Target, a DUF2922 domain-containing protein from Enterococcus asini: MKKLRMTFLDSEGKRRNLEPRLTADNLPELTVRDCMNVLRDLNLFEKDDVKLYDQVKEAKYIETIETPIFED

Starting design, a 92-residue minibinder: SLRKKLKKLLRAYFKLFPKEKDPSVRKLGFQALASGQAILDMLDEEDDDDDEDEKRIRRRIRIFRRLLRRIYKKTSNKEFRKALKRFIKALQ

This is the structural model for those sequences.
Amino acid sequence: MKKLRMTFLDSEGKRRNLEPRLTADNLPELTVRDCMNVLRDLNLFEKDDVKLYDQVKEAKYIETIETPIFED
Amino acid sequence: SLRKKLKKLLRAYFKLFPKEKDPSVRKLGFQALASGQAILDMLDEEDDDDDEDEKRIRRRIRIFRRLLRRIYKKTSNKEFRKALKRFIKALQ
């Protein structure tokens, strides 16, 4: 199972993650970039004069692998 | 509550989104999925009893509803279309 993490820089230069749930398949780079550009340009997500999704930084799929060493 | 209603609607949307196969519809569908998640994340940080926060929440929902209407017009998947009509009505 893998999840998509989209990372922006806020207007103070801090990292802000957005993790949409139930993302199917490996989305093409352009689809993810276009979505992040739309979120940045909507300018709807501001808190205490900080624009949360100010710059597109990165996006990645995260997969957690558990390798057991030992189970009783 | 508005948070609980939106969360339930988004969970239903997330289950239906993978059934849409048309790439152009999927592009808009993903924008709605991501926008919806962003709205939920902000609801955790905002007080809907505060007048200014309420105005921001309403504005975001209005944009989200508009995006769902665009998807509704584009999709030829009958199940997805029917569900979108229900979601759009619930967000009025």
């Amino acid at each position: 199972m893998k999840k998509l993490r989209m990372t922006f820089l806020d207007s103070e230069g801090k990292r802000r993650n957005l993790e949409p749930r139930l993302t199917a398949d490996n989305l093409p780079e352009l689809t993810v970039r276009d979505c992040m550009n739309v979120l940045r340009d909507l300018n709807l997500f501001e808190k205490d004069d900080v624009k949360l999704y100010d710059q597109v930084k990165e996006a990645k799929y995260i997969e957690t692998i558990e390798t057991p060493i030992f189970e009783d | 509550s508005l948070r609980k209603k939106l969360k339930k609607l988004l969970r239903a949307y997330f289950k239906l989104f993978p059934k849409e196969k048309d790439p152009s519809v999927r592009k808009l569908g993903f924008q709605a999925l991501a926008s919806g998640q962003a709205i939920l994340d902000m609801l955790d940080e905002e007080d809907d009893d505060d007048d200014e926060d309420e105005k921001r929440i309403r504005r975001r929902i209005r944009i989200f509803r508009r995006l769902l209407r665009r998807i509704y017009k584009k999709t030829s998947n009958k199940e997805f279309r029917k569900a979108l009509k229900r979601f759009i009505k619930a967000l009025q």

The site combined a target helix (Val32, Asp34, Cys35), strand residues (Leu4, Met6, Leu18) and loops, including Pro20 to Leu27 and Leu44 to Lys47. The binder's second helix made most of the contacts, with Phe14 contributing from the first helix and Arg59, Arg60 and Ile63 from the third. All structures and outcomes here were computed, and none was measured. Each variant was compared with the template, the best design up to that point.

The variant p.Phe14Leu/p.Glu20Leu was predicted to be neutral. Leucine on the binder's first helix met target Arg21 and Leu22 just as phenylalanine had, suggesting that an aromatic ring was dispensable there. Binder position 20, in a loop, had no lasting contact with either side chain. The starting design remained the template.

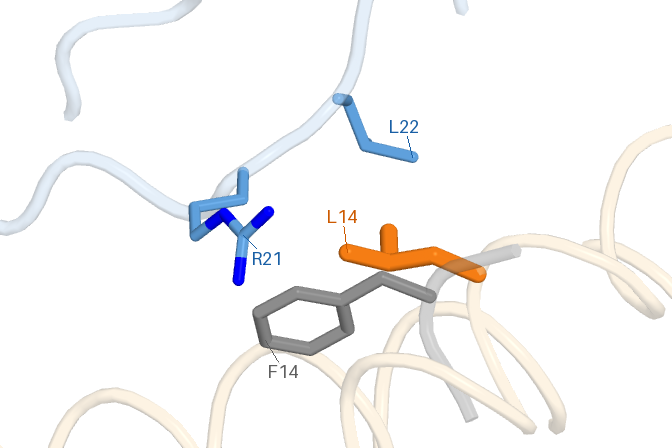
Binder p.Phe14Leu beside target Arg21 and Leu22, with the old side chain gray, the new one orange and target residues blue. These views use one predicted model apiece and draw its polar contacts as dashes; a bond that most other predictions lack is treated as absent in the text.

With p.Phe30Leu/p.Ile63Lys, the modelled interaction was about as strong as before. The smaller Leu30, on the second helix, gave up target Leu4 but stayed against Met6, Leu27, Val32 and Cys35. Binder Lys63 still touched target Leu44, plausibly through the hydrocarbon part of its side chain. The pair was not retained.

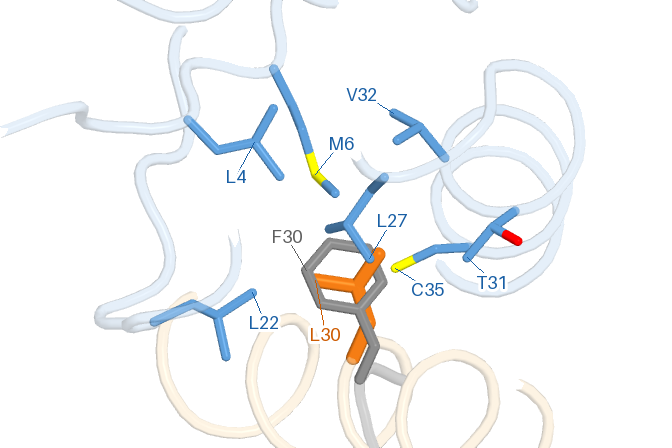
Binder p.Phe30Leu with target Leu4, Met6, Leu22, Leu27, Thr31, Val32 and Cys35.

The variant p.Arg11Ala/p.Phe30Leu was a better predicted binder. This time Leu30 reached target Leu22 and Thr31 as well as Met6, Leu27, Val32 and Cys35, and binder Ala34 settled against target Met6 and Pro20. Binder Arg11 had made no persistent contact, and alanine only grazed target Arg21. Removing a positive charge near that arginine may have helped, but neither substitution was tested alone. This became the template.

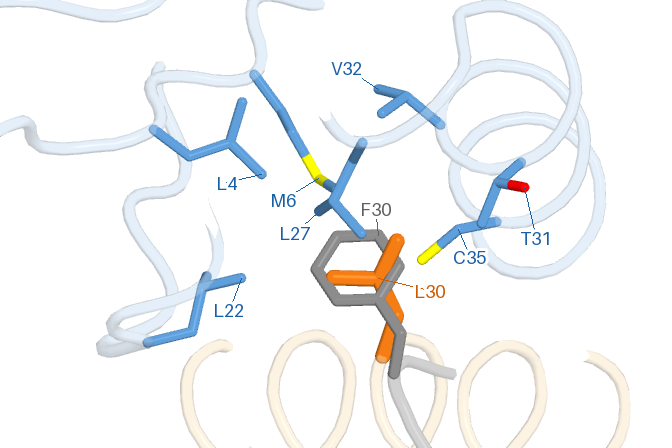
Binder p.Phe30Leu among target Leu4, Met6, Leu22, Leu27, Thr31, Val32 and Cys35.

The substitutions p.Leu30Ile/p.Arg60Ala weakened the modelled interaction. Of leucine's partners in the target's hydrophobic patch, Ile30 kept only Leu27, perhaps because isoleucine branches closer to the backbone and fitted differently. Binder Ala60 could not reproduce arginine's hydrogen bond to the target Leu44 backbone and scarcely reached Leu44 or Phe45. Either loss could have mattered, and the template stood.

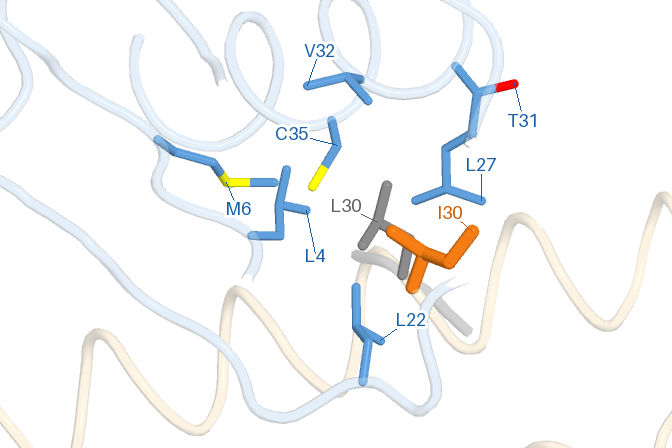
Binder p.Leu30Ile with target Leu4, Met6, Leu22, Leu27, Thr31, Val32 and Cys35.

The variant p.Gln31His/p.Ser35Glu was far less likely to bind, by the model, and could not be placed reliably on the target. In the template, binder Gln31 had rested against target Cys35 and Val38, while Ser35 only brushed Leu39 and Phe45. A carboxylate facing those nonpolar residues would probably be costly to bury, although the histidine may also have fitted badly. Both were discarded.

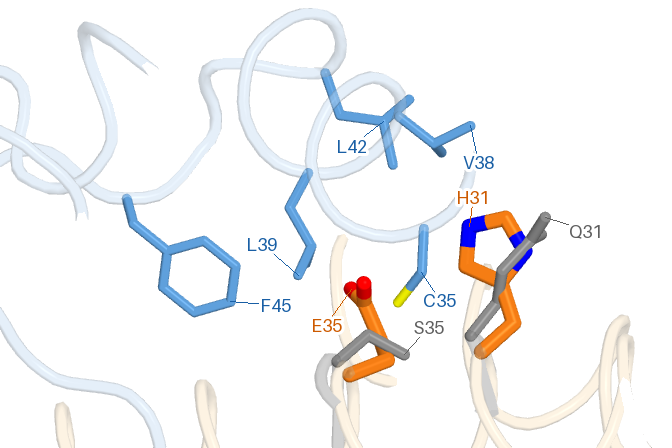
Binder p.Gln31His/p.Ser35Glu with target Cys35, Val38, Leu39, Leu42 and Phe45.

Next, p.Met42Val/p.Ile63Leu gave a much poorer predicted binder. Binder Met42 had extended to target Leu52, whereas the shorter valine met Phe45 instead. Binder Leu63 kept target Leu44 and added Leu42, while binder Phe14 lost target Leu22 and Thr23. Methionine's reach may have been important, but these shifts did not clearly account for so large a drop. The template was unchanged.

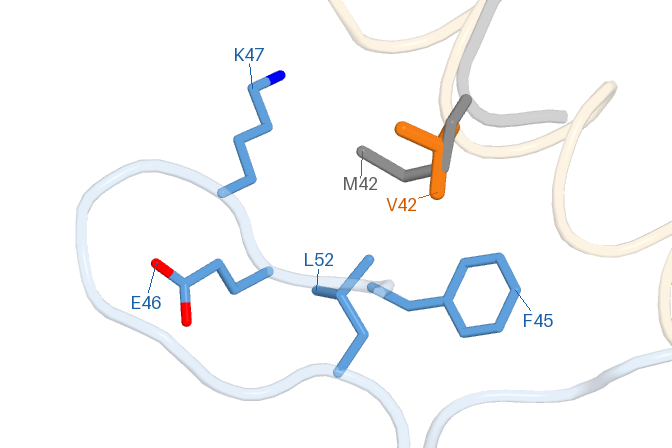
Binder p.Met42Val with target Phe45, Glu46, Lys47 and Leu52.

The pair p.Leu30Gln/p.Arg60Glu was predicted to be strongly deleterious, leaving no dependable model of the complex. Glutamine brought a polar amide to the hydrophobic patch that binder Leu30 had filled. Glutamate reversed the charge at binder position 60 and could not donate a hydrogen bond to the target Leu44 backbone. Either was a plausible cause, and neither was kept.

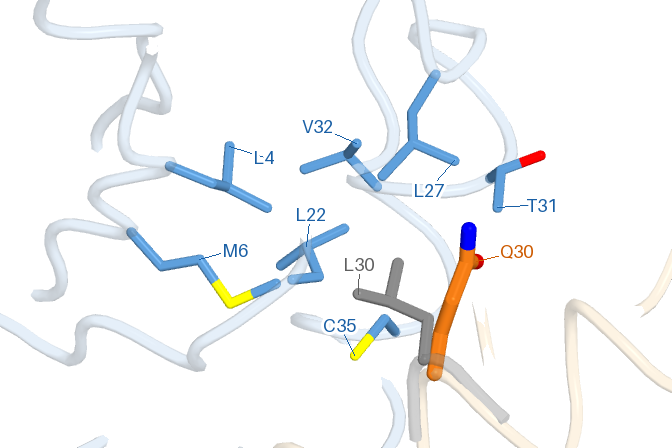
Binder p.Leu30Gln, laid onto the template's pose, with target Leu4, Met6, Leu22, Leu27, Thr31, Val32 and Cys35.

With p.Leu30Thr/p.Gln37His, the modelled interaction became much weaker, and the binder's position was again uncertain. Threonine is shorter and more polar than leucine, so it probably filled the patch around target Met6 and Val32 poorly. Histidine replaced binder Gln37, which had lain against target Leu18 and Pro20, and its share of the loss was unknown. The template stayed.

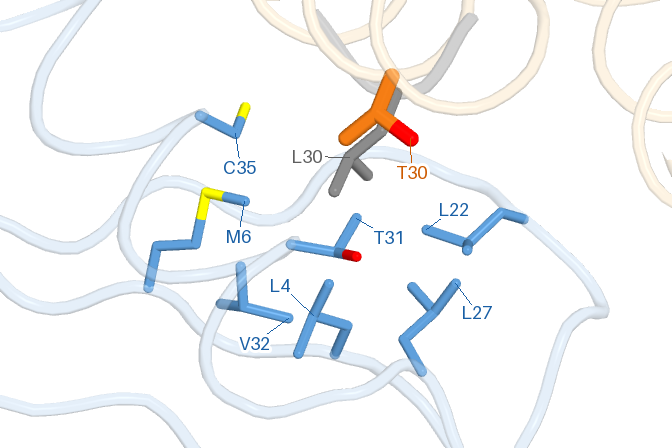
Binder p.Leu30Thr, laid onto the template's pose, with target Leu4, Met6, Leu22, Leu27, Thr31, Val32 and Cys35.

The variant p.Ala11Lys/p.Leu30Gln was a far poorer predicted binder, with no trustworthy placement, and was dropped. Binder Lys11 restored a positive charge near target Arg21, but the starting design had docked with arginine there. Suspicion therefore fell more on binder Gln30, as every variant with a polar residue at that position had lost its defined binding mode.

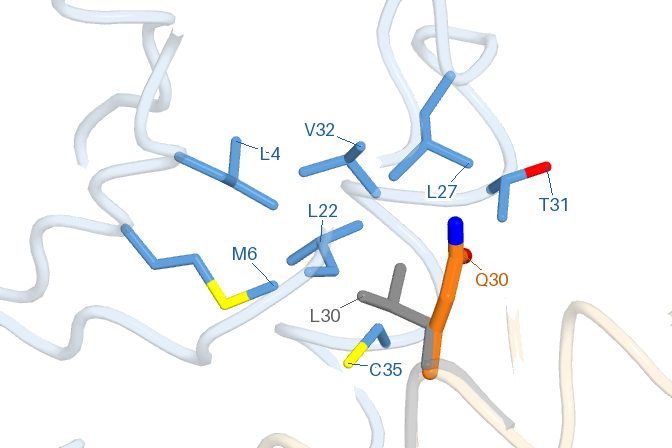
Binder p.Leu30Gln, overlaid on the template's pose, with target Leu4, Met6, Leu22, Leu27, Thr31, Val32 and Cys35.

The substitutions p.Phe14Gln/p.Arg60Lys left predicted binding essentially unchanged. Binder Gln14 kept target Arg21 but let go of Leu22 and Thr23. Binder Lys60 preserved both the hydrogen bond to the target Leu44 backbone and the contact with Leu44 and Phase45's ring region, so another long, positively charged donor seemed able to stand in for arginine. The template was kept.

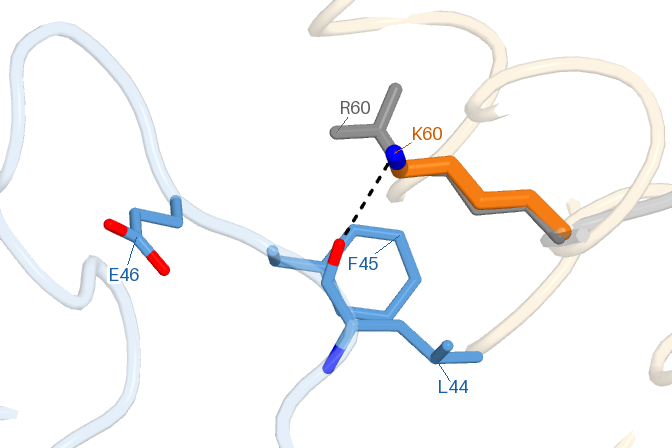
Binder p.Arg60Lys with target Leu44, Phe45 and Glu46.

The variant p.Pro18Glu/p.Ser35Ile was more likely to bind, by the model. On the binder's first helix, Pro18 had only skimmed target Thr23, whereas glutamate hydrogen-bonded to that residue's side chain and to the backbone of Thr23 and Ala24. On the second helix, Ile35 replaced a small polar group and nestled against target Leu39 and Leu42. Binder Glu45 also gained a salt bridge to target Arg16. Both substitutions suited their surroundings, and they entered the new template together.

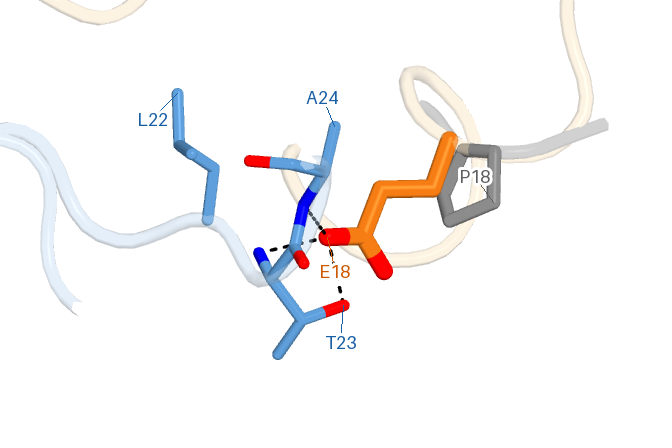
Binder p.Pro18Glu with target Leu22, Thr23 and Ala24.

The pair p.Phe14Leu/p.Leu33Ser was predicted to be neutral and was not adopted. Binder Leu14 held only target Arg21, and Ser33 largely withdrew from target Pro20 and Leu22. Binder Phe17 picked up target Leu22, which may have compensated. Binder Glu18 lost its bond to the target Ala24 backbone but kept those to Thr23.

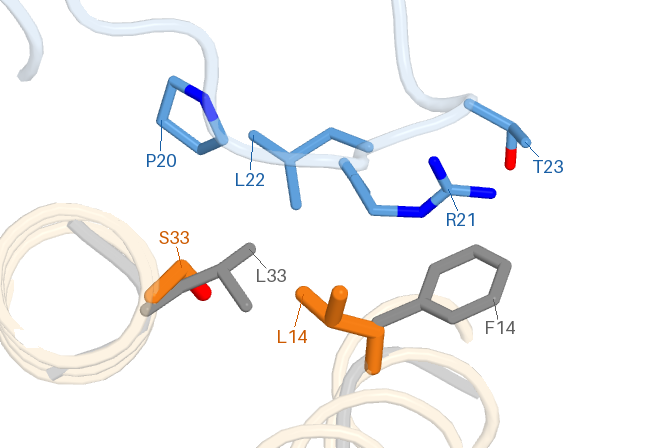
Binder p.Phe14Leu/p.Leu33Ser with target Pro20, Arg21, Leu22 and Thr23.

With p.Arg26Leu/p.Gln31Tyr, the modelled interaction weakened sharply. Binder Arg26 had lightly touched target Ala24, Asn26 and Leu27, and leucine made no regular contact. Binder Tyr31 kept target Cys35 and Val38 and added Asp34, yet binder Glu18 lost its hydrogen bonds to target Thr23 and Ala24. The bulkier ring may have nudged the binder away from that loop, though the loss of arginine could also have been responsible. The template stood.

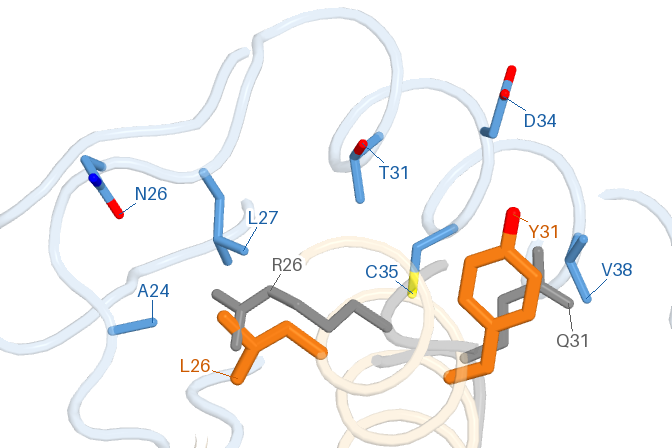
Binder p.Arg26Leu/p.Gln31Tyr with target Ala24, Asn26, Leu27, Thr31, Asp34, Cys35 and Val38.

The variant p.Phe14His/p.Leu33Ala was about as likely to bind as the template, by the model. Binder His14 kept target Arg21 and Leu22 and added a hydrogen bond to the Arg21 backbone. Binder Ala33 lost target Pro20 but retained Leu22, which binder Phe17 again joined. This edge of the interface appeared forgiving, and neither substitution was carried forward.

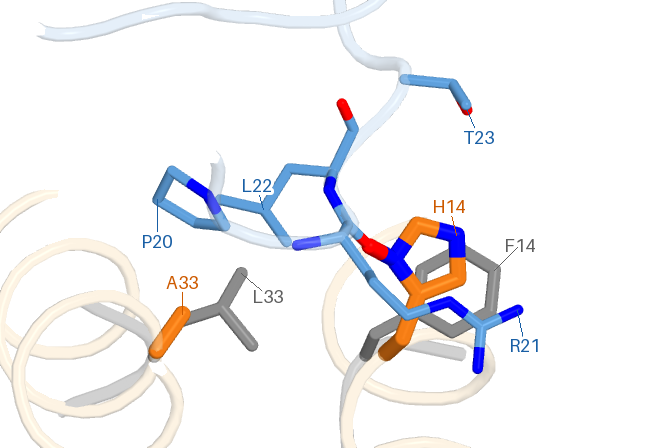
Binder p.Phe14His/p.Leu33Ala with target Pro20, Arg21, Leu22 and Thr23.

The substitutions p.Asp41Glu/p.Arg60Tyr produced a much poorer predicted binder and were rejected. Binder Glu41 formed a salt bridge with target Arg16, which aspartate had hardly reached. Binder Tyr60 kept the hydrogen bond to the target Leu44 backbone and still lay against Leu44 and Phe45, while binder Glu18 lost its bond to target Ala24. The contacts did not explain the size of the decline, although position 60 had lost its positive charge.

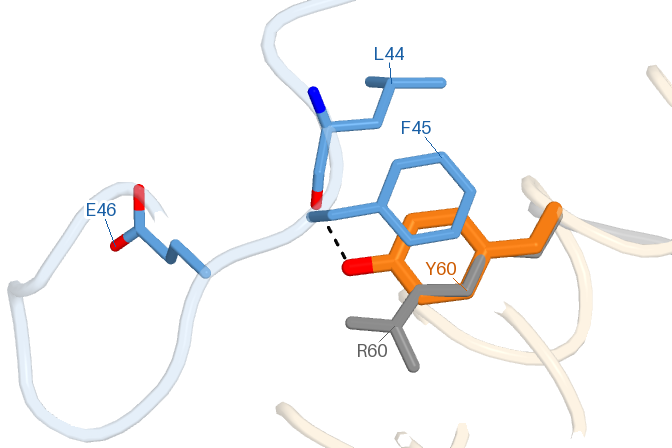
Binder p.Arg60Tyr with target Leu44, Phe45 and Glu46.

The pair p.Ala38Ser/p.Glu45Gln was predicted to be highly deleterious. Binder Ser38 kept alanine's contacts with target Leu18, Phe45 and Tyr53 and hydrogen-bonded to Tyr53, but a hydroxyl in such nonpolar surroundings may have cost more than the bond returned. Binder Gln45 preserved the backbone hydrogen bond to target Lys47 but, being uncharged, lost the salt bridge to Arg16. The effects could not be separated, and the template stayed.

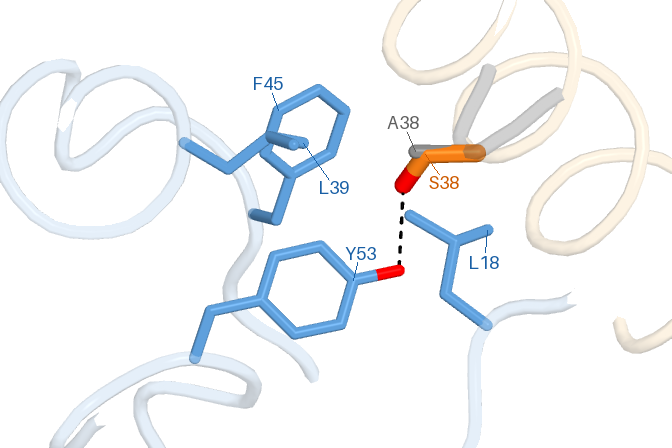
Binder p.Ala38Ser with target Leu18, Leu39, Phe45 and Tyr53.

With p.Phe14Met/p.Glu46Lys, the modelled interaction held roughly steady. Binder Met14 retained target Leu22 and released Arg21, in keeping with the tolerance already seen there. The charge reversal at binder position 46 fell in a loop that did not engage the target before or after. The template was unchanged.

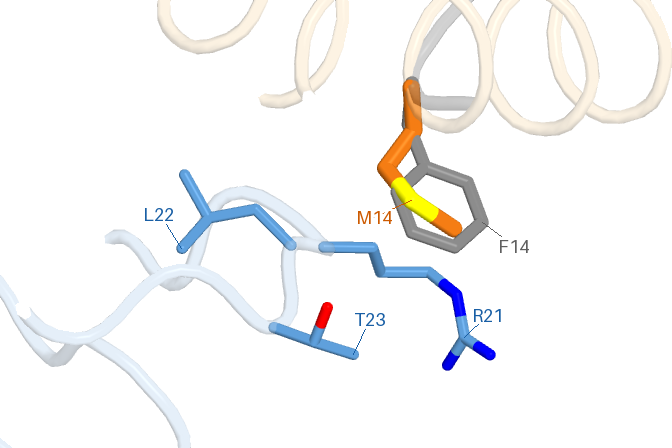
Binder p.Phe14Met with target Arg21, Leu22 and Thr23.

The variant p.Glu18Pro/p.Glu46Leu was a poorer predicted binder and was not kept. Restoring proline at binder position 18 removed the hydrogen bonds to target Thr23 and Ala24, and binder Gln31, Leu33 and Met42 lost target Val38, Leu22 and Leu52, respectively. Since binder position 46 remained out of contact and had tolerated lysine, the loss of Glu18 was the likelier cause.

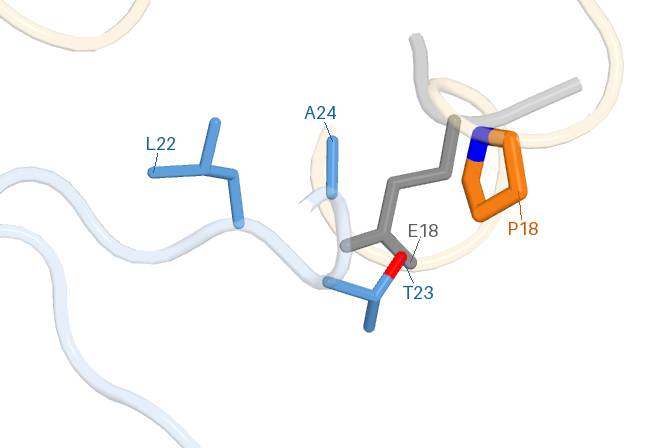
Binder p.Glu18Pro with target Leu22, Thr23 and Ala24.

The best design overall carried p.Arg11Ala/p.Pro18Glu/p.Phe30Leu/p.Ser35Ile. It was a far better predicted binder than the starting design, and its interface was modelled with confidence.

Final design: SLRKKLKKLLAAYFKLFEKEKDPSVRKLGLQALAIGQAILDMLDEEDDDDDEDEKRIRRRIRIFRRLLRRIYKKTSNKEFRKALKRFIKALQ

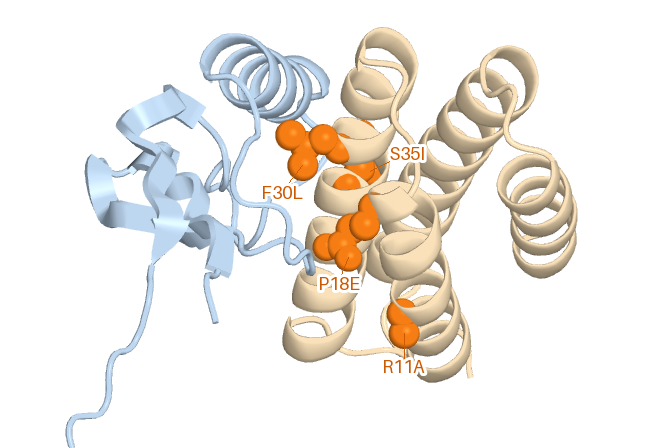
The whole final complex, with the target pale blue, the binder pale orange and side chains that differ from the start as orange spheres.

The predictions favored a nonpolar face on the binder's second helix: leucine at 30 against target Met6, Leu27, Val32 and Cys35, isoleucine at 35 against Leu39 and Leu42, alanine at 38 against Leu18, Phe45 and Tyr53, and methionine at 42 reaching Leu52. Around that face, they favored a hydrogen-bond acceptor such as glutamate at binder position 18 for target Thr23 and Ala24, glutamate at 45 for target Arg16, and arginine or lysine at 60 for the target Leu44 backbone. Binder positions 14, 33 and 46 accepted varied side chains.

Because substitutions came in pairs, the warnings were provisional. The predictions disfavored binder variants with polar or beta-branched residues at 30, rings at 31, an acid at 35, a hydroxyl at 38, a shorter side chain at 42, or loss of the charge at 45 or 60. Above all, they favored a well-fitted hydrophobic center with hydrogen bonds and salt bridges at its edges.